# A nanobody against a ribonuclease P protein, mutation by mutation

We begin with a nanobody that sat across a helix and a neighbouring strand of its target, the protein component of ribonuclease P from Gloeobacterales.

Target sequence: MLPKCHRLRRHRDFEQVHRRGRRHSTARLHLLILRDDGGASRIGITTSRKVGNAVRRNRWRRLIRESLREVLPKIAPGYKIVVVVRSQPQEAEVPAYLEVRAEVHSLLLTSGVLAEGSTGA

Starting nanobody: QLQLVESGGGLVQAGGSMRLSCAASGSISGYLMGWHRQAPGKQRELVAAILDSLTLYDDSVKGRFTISRDNTKNTVYLQMNSLKVEDTAVYYCARLPVGTDDETNYWGQGTQVTVSS

Predicted structure:
Amino acid sequence: MLPKCHRLRRHRDFEQVHRRGRRHSTARLHLLILRDDGGASRIGITTSRKVGNAVRRNRWRRLIRESLREVLPKIAPGYKIVVVVRSQPQEAEVPAYLEVRAEVHSLLLTSGVLAEGSTGA
Amino acid sequence: QLQLVESGGGLVQAGGSMRLSCAASGSISGYLMGWHRQAPGKQRELVAAILDSLTLYDDSVKGRFTISRDNTKNTVYLQMNSLKVEDTAVYYCARLPVGTDDETNYWGQGTQVTVSS
């Protein structure tokens, strides 16, 4: 689990990020980013029923949370962030952890929310 | 449309080293590039990925394999050291869709790596 201070929990906050956030994308994920001067960055994860059943959605959330935990100290403060799992073909498998991690970390890097670029050593 | 061509594979004894190259027909700067492998009877798996300073490795190859790139030559490399029989696979270079509207993965034809005991 992400630390409580880094969790985006309120429905209104998710709505605000979806409506006003800047989007960066991979094949499987959207990263939505909205500036917020409220201290530590807060991160939420969105999966829809179009992603699959509850087991598949929970696996996606787990893999994304694990990827985020690894990089969390490098995320700059002052953002609301939502990671959205995109609709997938119905036969698609949930990817291996390394693939999810690659997509999550590359989105954080290309969107400019990482404090320093030394994530690969 | 981007073309990726892998080279450098072949037969090598366990404990040996091999360097794979992936030449791209277009720019790879700013794209997430990856090396995947597929062993007989198994699914294709990501082994290493690179985007700018970001490098990521599967735990089974960490410390033995190094991914690198030369953007001026549009080429990605995989240096493989301390090779094991378990590393035997067809290795594929890929450009993964990050920061683009195009969701297309681009794949090379693959290069065979065979590690003998």

All structures and binding outcomes here were computed, and none was checked by experiment. Numbering runs sequentially along each chain, without an antibody scheme.

Along the helix, the binder's framework Leu46 rested on target Leu98 and Glu99, while its CDR2 residues Leu51, Leu54 and Leu56 covered the stretch from Arg101 to Leu109. Binder Lys62 lay near the like-charged target Arg101. In CDR3, Pro97 met target Ala27, Val98 met Thr26 and Ser106, Gly99 made a backbone hydrogen bond with Ser25 on the strand, and Glu103 formed a salt bridge with Arg86.

Each design was compared with the parent sequence, meaning the best one up to that point.

## T100Q

The T100Q variant was predicted to lose a great deal of affinity and was set aside. Binder Thr100, in CDR3, had only grazed target Ser25, yet with glutamine the nanobody could not be placed reliably. So faint a contact did not explain so large a loss.

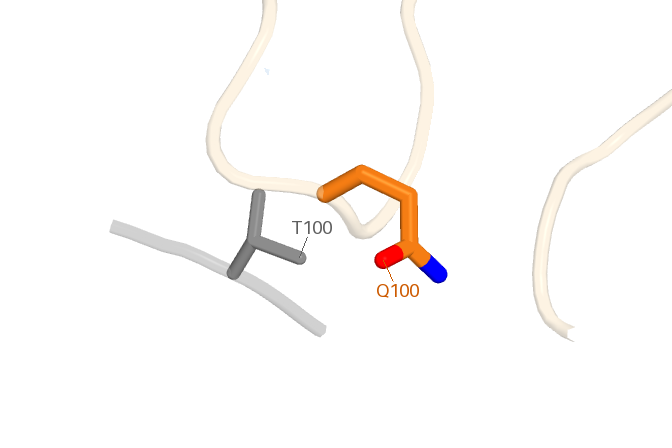
T100Q, with the old side chain gray and the new one orange; target residues, blue in the close-ups, are too distant to appear here. Each close-up shows one of several predicted models, with close polar atoms joined by dashes; the text follows the consensus of the predictions, so the two can differ.

## P97G

With P97G applied, predicted binding was enhanced, and this became the parent sequence. Binder Pro97 had leaned on target Ala27, whereas glycine merely brushed Ser25 and Thr26. Nearby, however, binder Thr100 gained contact with target His24, and binder Glu103 with Ser25. Binder Leu54 left target Ser106, and Lys62 moved away from Arg101. Removing the rigid proline ring may have let CDR3 settle along the strand.

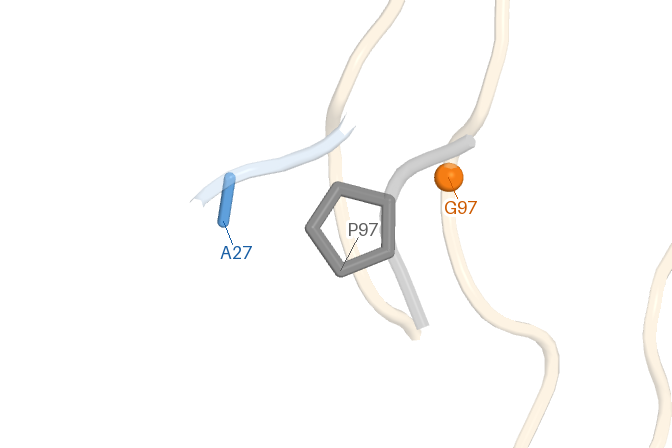
P97G, shown with target Ala27.

## G99L

Following G99L, the modelled complex showed severely impaired binding, so glycine stayed. Binder Gly99 had bonded backbone to backbone with target Ser25; with leucine, no dependable arrangement emerged. A bulky hydrophobic side chain perhaps could not fit where the chains came so close.

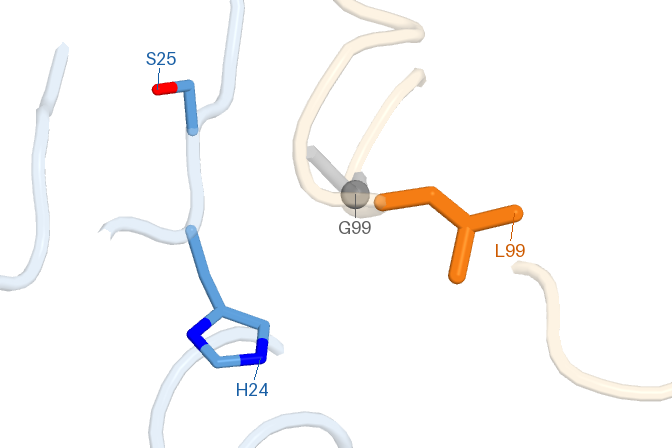
G99L, beside target His24 and Ser25.

## L51V+E103T

The computed effect of L51V+E103T on binding was favorable, and both mutations were carried forward. In CDR2, the shorter Val51 still reached target Ser106 and Leu109 but no longer His105. In CDR3, Thr103 gave up glutamate's salt bridge to target Arg86 and hydrogen bond to Ser25, lying instead against Ser25 and Thr26. Neither mutation was tried alone, so the credit belongs to the pair.

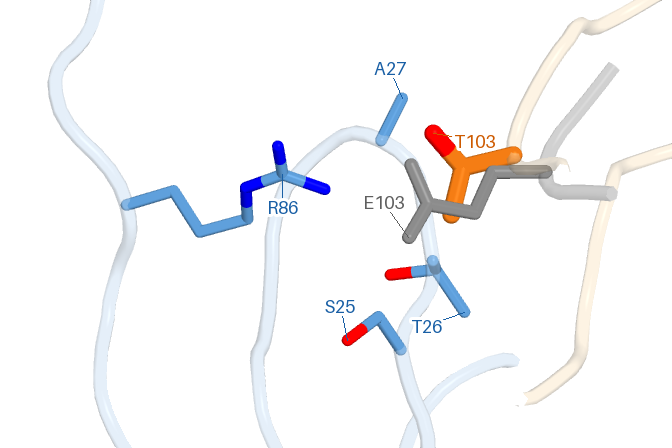
E103T, with target Ser25, Thr26, Ala27 and Arg86.

## T103D

The T103D variant was expected to bind more weakly than the parent sequence, and it was dropped. Binder Asp103 kept threonine's contacts with target Ser25 and Thr26 and restored a salt bridge to Arg86. Possibly that bridge did not repay the cost of stripping water from a carboxylate, a reading that also fits the earlier glutamate.

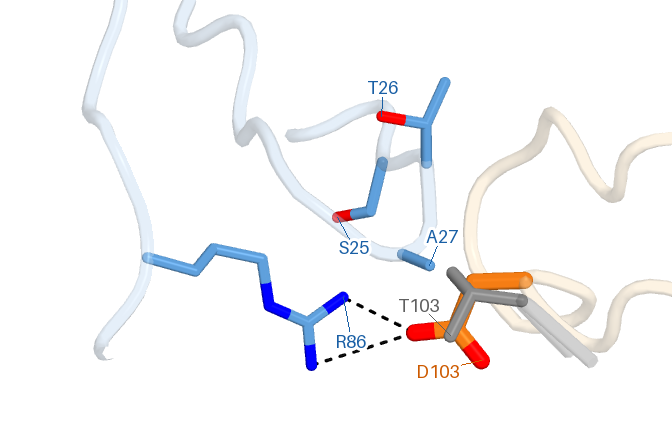
T103D, with target Ser25, Thr26, Ala27 and Arg86.

## D52R

The D52R variant was predicted to gain affinity, and it became the parent sequence. Binder Asp52, in CDR2, had simply rested against target Leu109. Arginine kept that contact, hydrogen-bonded to the Leu109 backbone, and reached target Glu116 to form a salt bridge. Its length and positive charge probably suited this acidic spot beyond the helix.

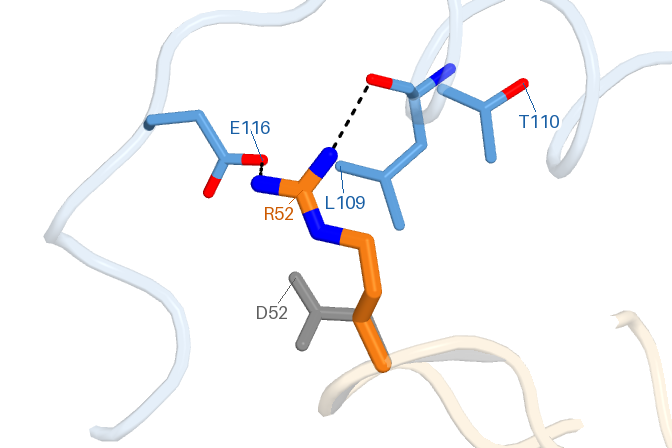
D52R, near target Leu109, Thr110 and Glu116.

## V98F

With V98F applied, modelled binding was reduced, and valine was retained. Binder Val98 had by now nestled against target Ser106, Leu107 and Thr110. Phenylalanine touched Thr26 and Thr110 instead, while binder Thr100 lost target His24 and binder Thr103 gained a hydrogen bond to Arg86. The ring was plausibly too large for valine's niche and shifted the loop.

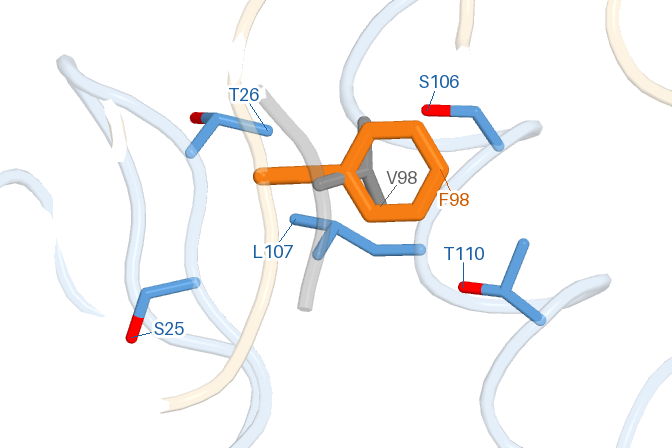
V98F, among target Ser25, Thr26, Ser106, Leu107 and Thr110.

## L54Y

Following L54Y, predicted binding was essentially unchanged, and the parent sequence stood. Binder Leu54 had lain against target His105. Tyrosine added a hydrogen bond to that histidine and reached Leu109, but binder Arg52 lost its own packing against Leu109. Gain and loss may have cancelled.

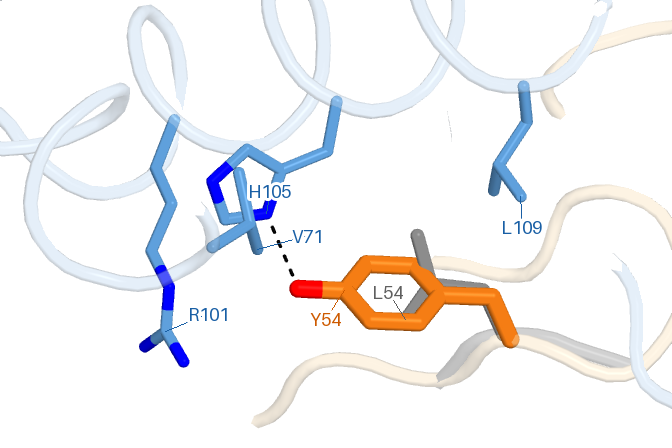
L54Y, with target Val71, Arg101, His105 and Leu109.

## L32D

The computed effect of L32D on binding was strongly detrimental, so leucine remained. Binder Leu32, in CDR1, had covered target Ala102 and Ser106; with aspartate, the position of the nanobody became uncertain. The likely trouble was a charge pressed against a largely uncharged patch of helix, next to the target's own Glu103.

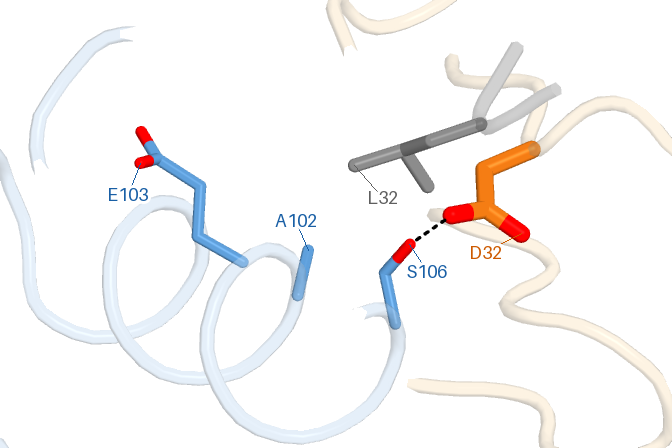
L32D, facing target Ala102, Glu103 and Ser106.

## G99N

The G99N variant was expected to bind about as tightly as the parent sequence and was not adopted. Binder Asn99 preserved the backbone hydrogen bond to target Ser25, although binder Thr100 slipped off His24. Glycine was therefore not essential. Leucine, tried in an earlier parent sequence, may have failed through its particular shape or hydrophobicity.

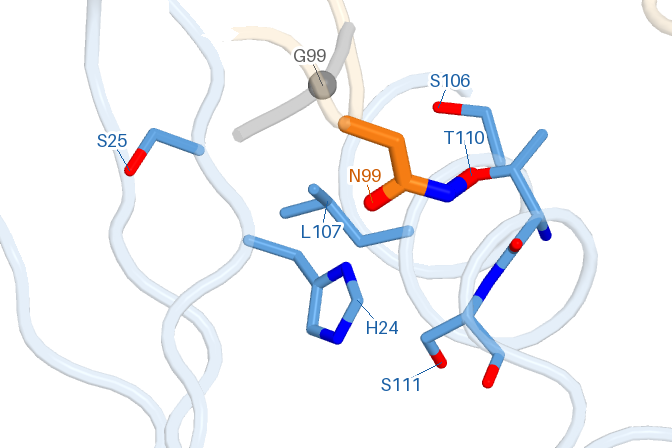
G99N, with target His24, Ser25, Ser106, Leu107, Thr110 and Ser111.

## R52G+T103P

The R52G+T103P variant was predicted to lose affinity, and neither mutation was kept. Binder Gly52 lost the salt bridge to target Glu116 and the hydrogen bond to Leu109, which it now scarcely reached. Binder Pro103 only skimmed target Ser25, where threonine had fitted against Ser25 and Thr26. Either loss, or both, could have been responsible.

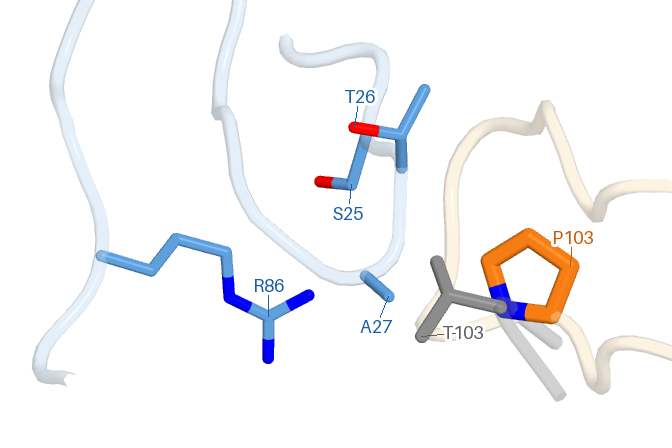
T103P, with target Ser25, Thr26, Ala27 and Arg86.

## S53D

With S53D applied, computed binding was roughly maintained, and serine stayed. Binder Ser53, in CDR2, had glanced off target Thr119, and aspartate met Gly117 just as lightly. This position seemed too peripheral for the added charge to matter.

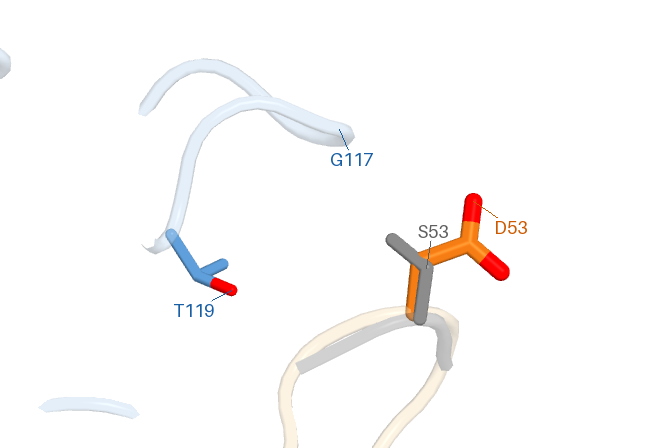
S53D, near target Gly117 and Thr119.

## L56Q

Following L56Q, the modelled complex bound much as before, leaving the parent sequence in place. Binder Gln56 retained leucine's contacts with target Arg101 and Ala102, added His105, and hydrogen-bonded to Arg101. The new polar interaction may only have made up for lost hydrophobic character.

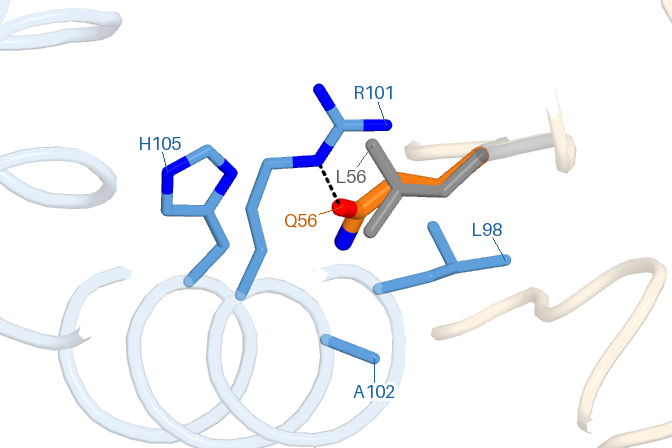
L56Q, alongside target Leu98, Arg101, Ala102 and His105.

## V98S

The predicted effect of V98S on binding was about neutral, so valine was kept. Binder Ser98 left target Ser106, Leu107 and Thr110 and only brushed Ser25 and Thr26. Elsewhere, binder Thr100 lost target His24, while binder Ser53 gained a hydrogen bond to Glu116, which perhaps compensated. Position 98 apparently tolerated shrinking better than enlargement.

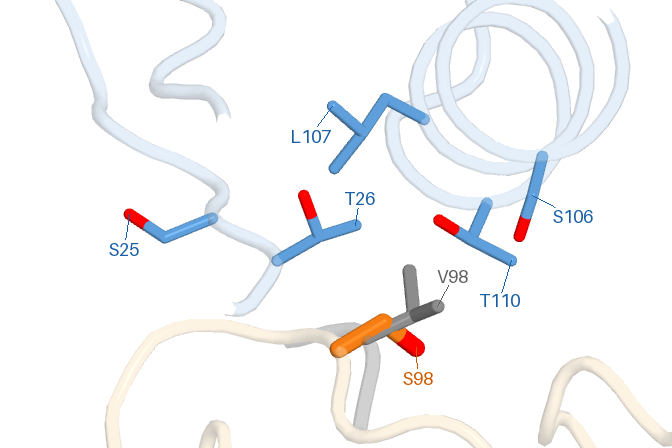
V98S, among target Ser25, Thr26, Ser106, Leu107 and Thr110.

## S53G

The S53G variant was expected to bind about as well as the parent sequence, which was retained. Binder Ser53 had hardly met target Thr119, and glycine stayed similarly loose beside Ser118 and Thr119. As with aspartate, the side chain appeared to contribute little.

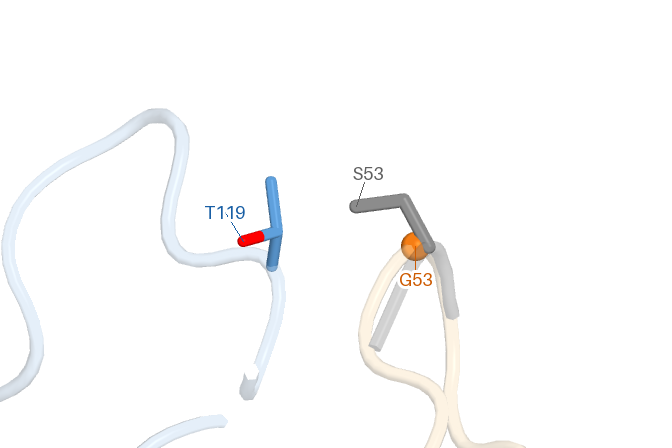
S53G, near target Thr119.

## Y57L

The Y57L variant was predicted to keep roughly the same affinity and was not taken forward. At this CDR2 position, tyrosine and leucine both made only marginal contact with target Leu98, so there was presumably little to gain or lose.

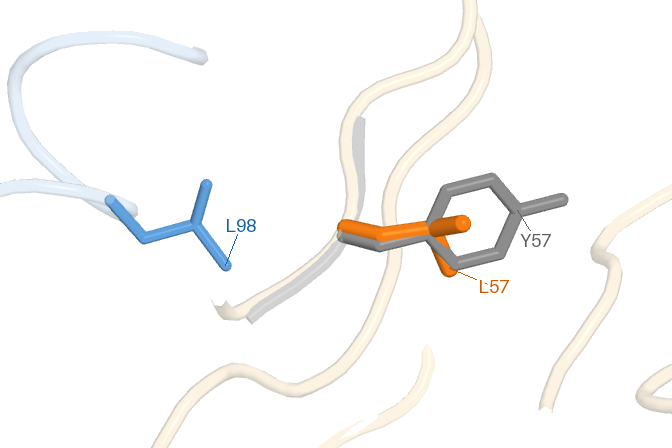
Y57L, beside target Leu98.

## G97S

With G97S applied, modelled binding held about level, and glycine stayed. Like glycine, binder Ser97 grazed target Ser25 and Thr26, though no longer Ala27. Binder Leu54 picked up target Thr119, and binder Thr100 lost His24. The earlier gain here probably came more from removing proline than from anything unique to glycine.

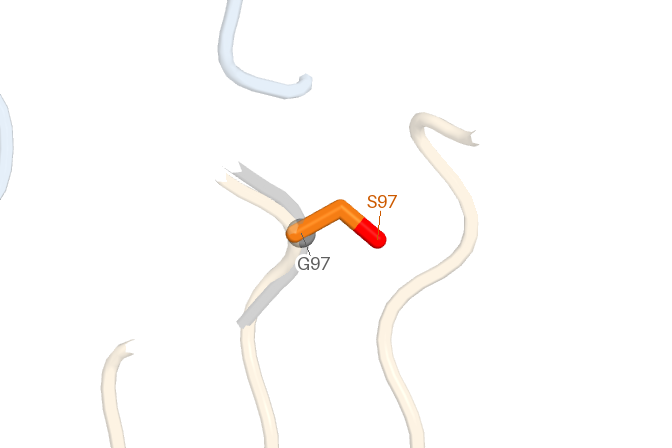
G97S, with no target residue near enough to be drawn.

## L51V+D52R+P97G+E103T

The best design in the series carried L51V+D52R+P97G+E103T. It was predicted to bind far better than the start, with a confidently modelled interface.

Final nanobody: QLQLVESGGGLVQAGGSMRLSCAASGSISGYLMGWHRQAPGKQRELVAAIVRSLTLYDDSVKGRFTISRDNTKNTVYLQMNSLKVEDTAVYYCARLGVGTDDTTNYWGQGTQVTVSS

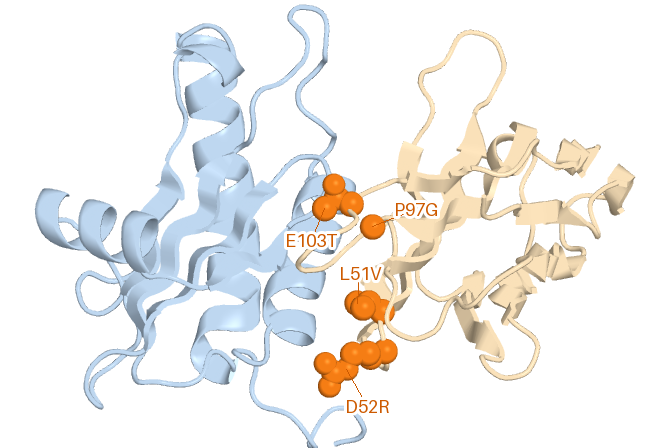
The whole final complex, with the target pale blue, the binder pale orange, and side chains that differ from the start as orange spheres.

So what did this target want from a binder? Along its helix, the predictions favored a mostly hydrophobic cover, supplied by binder Leu32, Leu46, Val51, Leu54, Leu56 and Val98, though tyrosine at 54, glutamine at 56 and serine at 98 were tolerated. Beyond the helix, they favored a long, positive side chain at binder position 52, reaching target Glu116 and the Leu109 backbone.

Along the strand, they favored a CDR3 with glycine or serine at 97, a backbone hydrogen bond from glycine or asparagine at 99 to target Ser25, threonine at 100 beside target His24, and a small, neutral threonine at 103. Binder positions 53 and 57 were indifferent to the mutations tried.

The binder residues to avoid, on these predictions, were above all aspartate at 32, leucine at 99 and glutamine at 100, followed by proline at 97, phenylalanine at 98 and aspartate at 52 or 103. An added hydrogen bond or salt bridge did not by itself guarantee better predicted binding.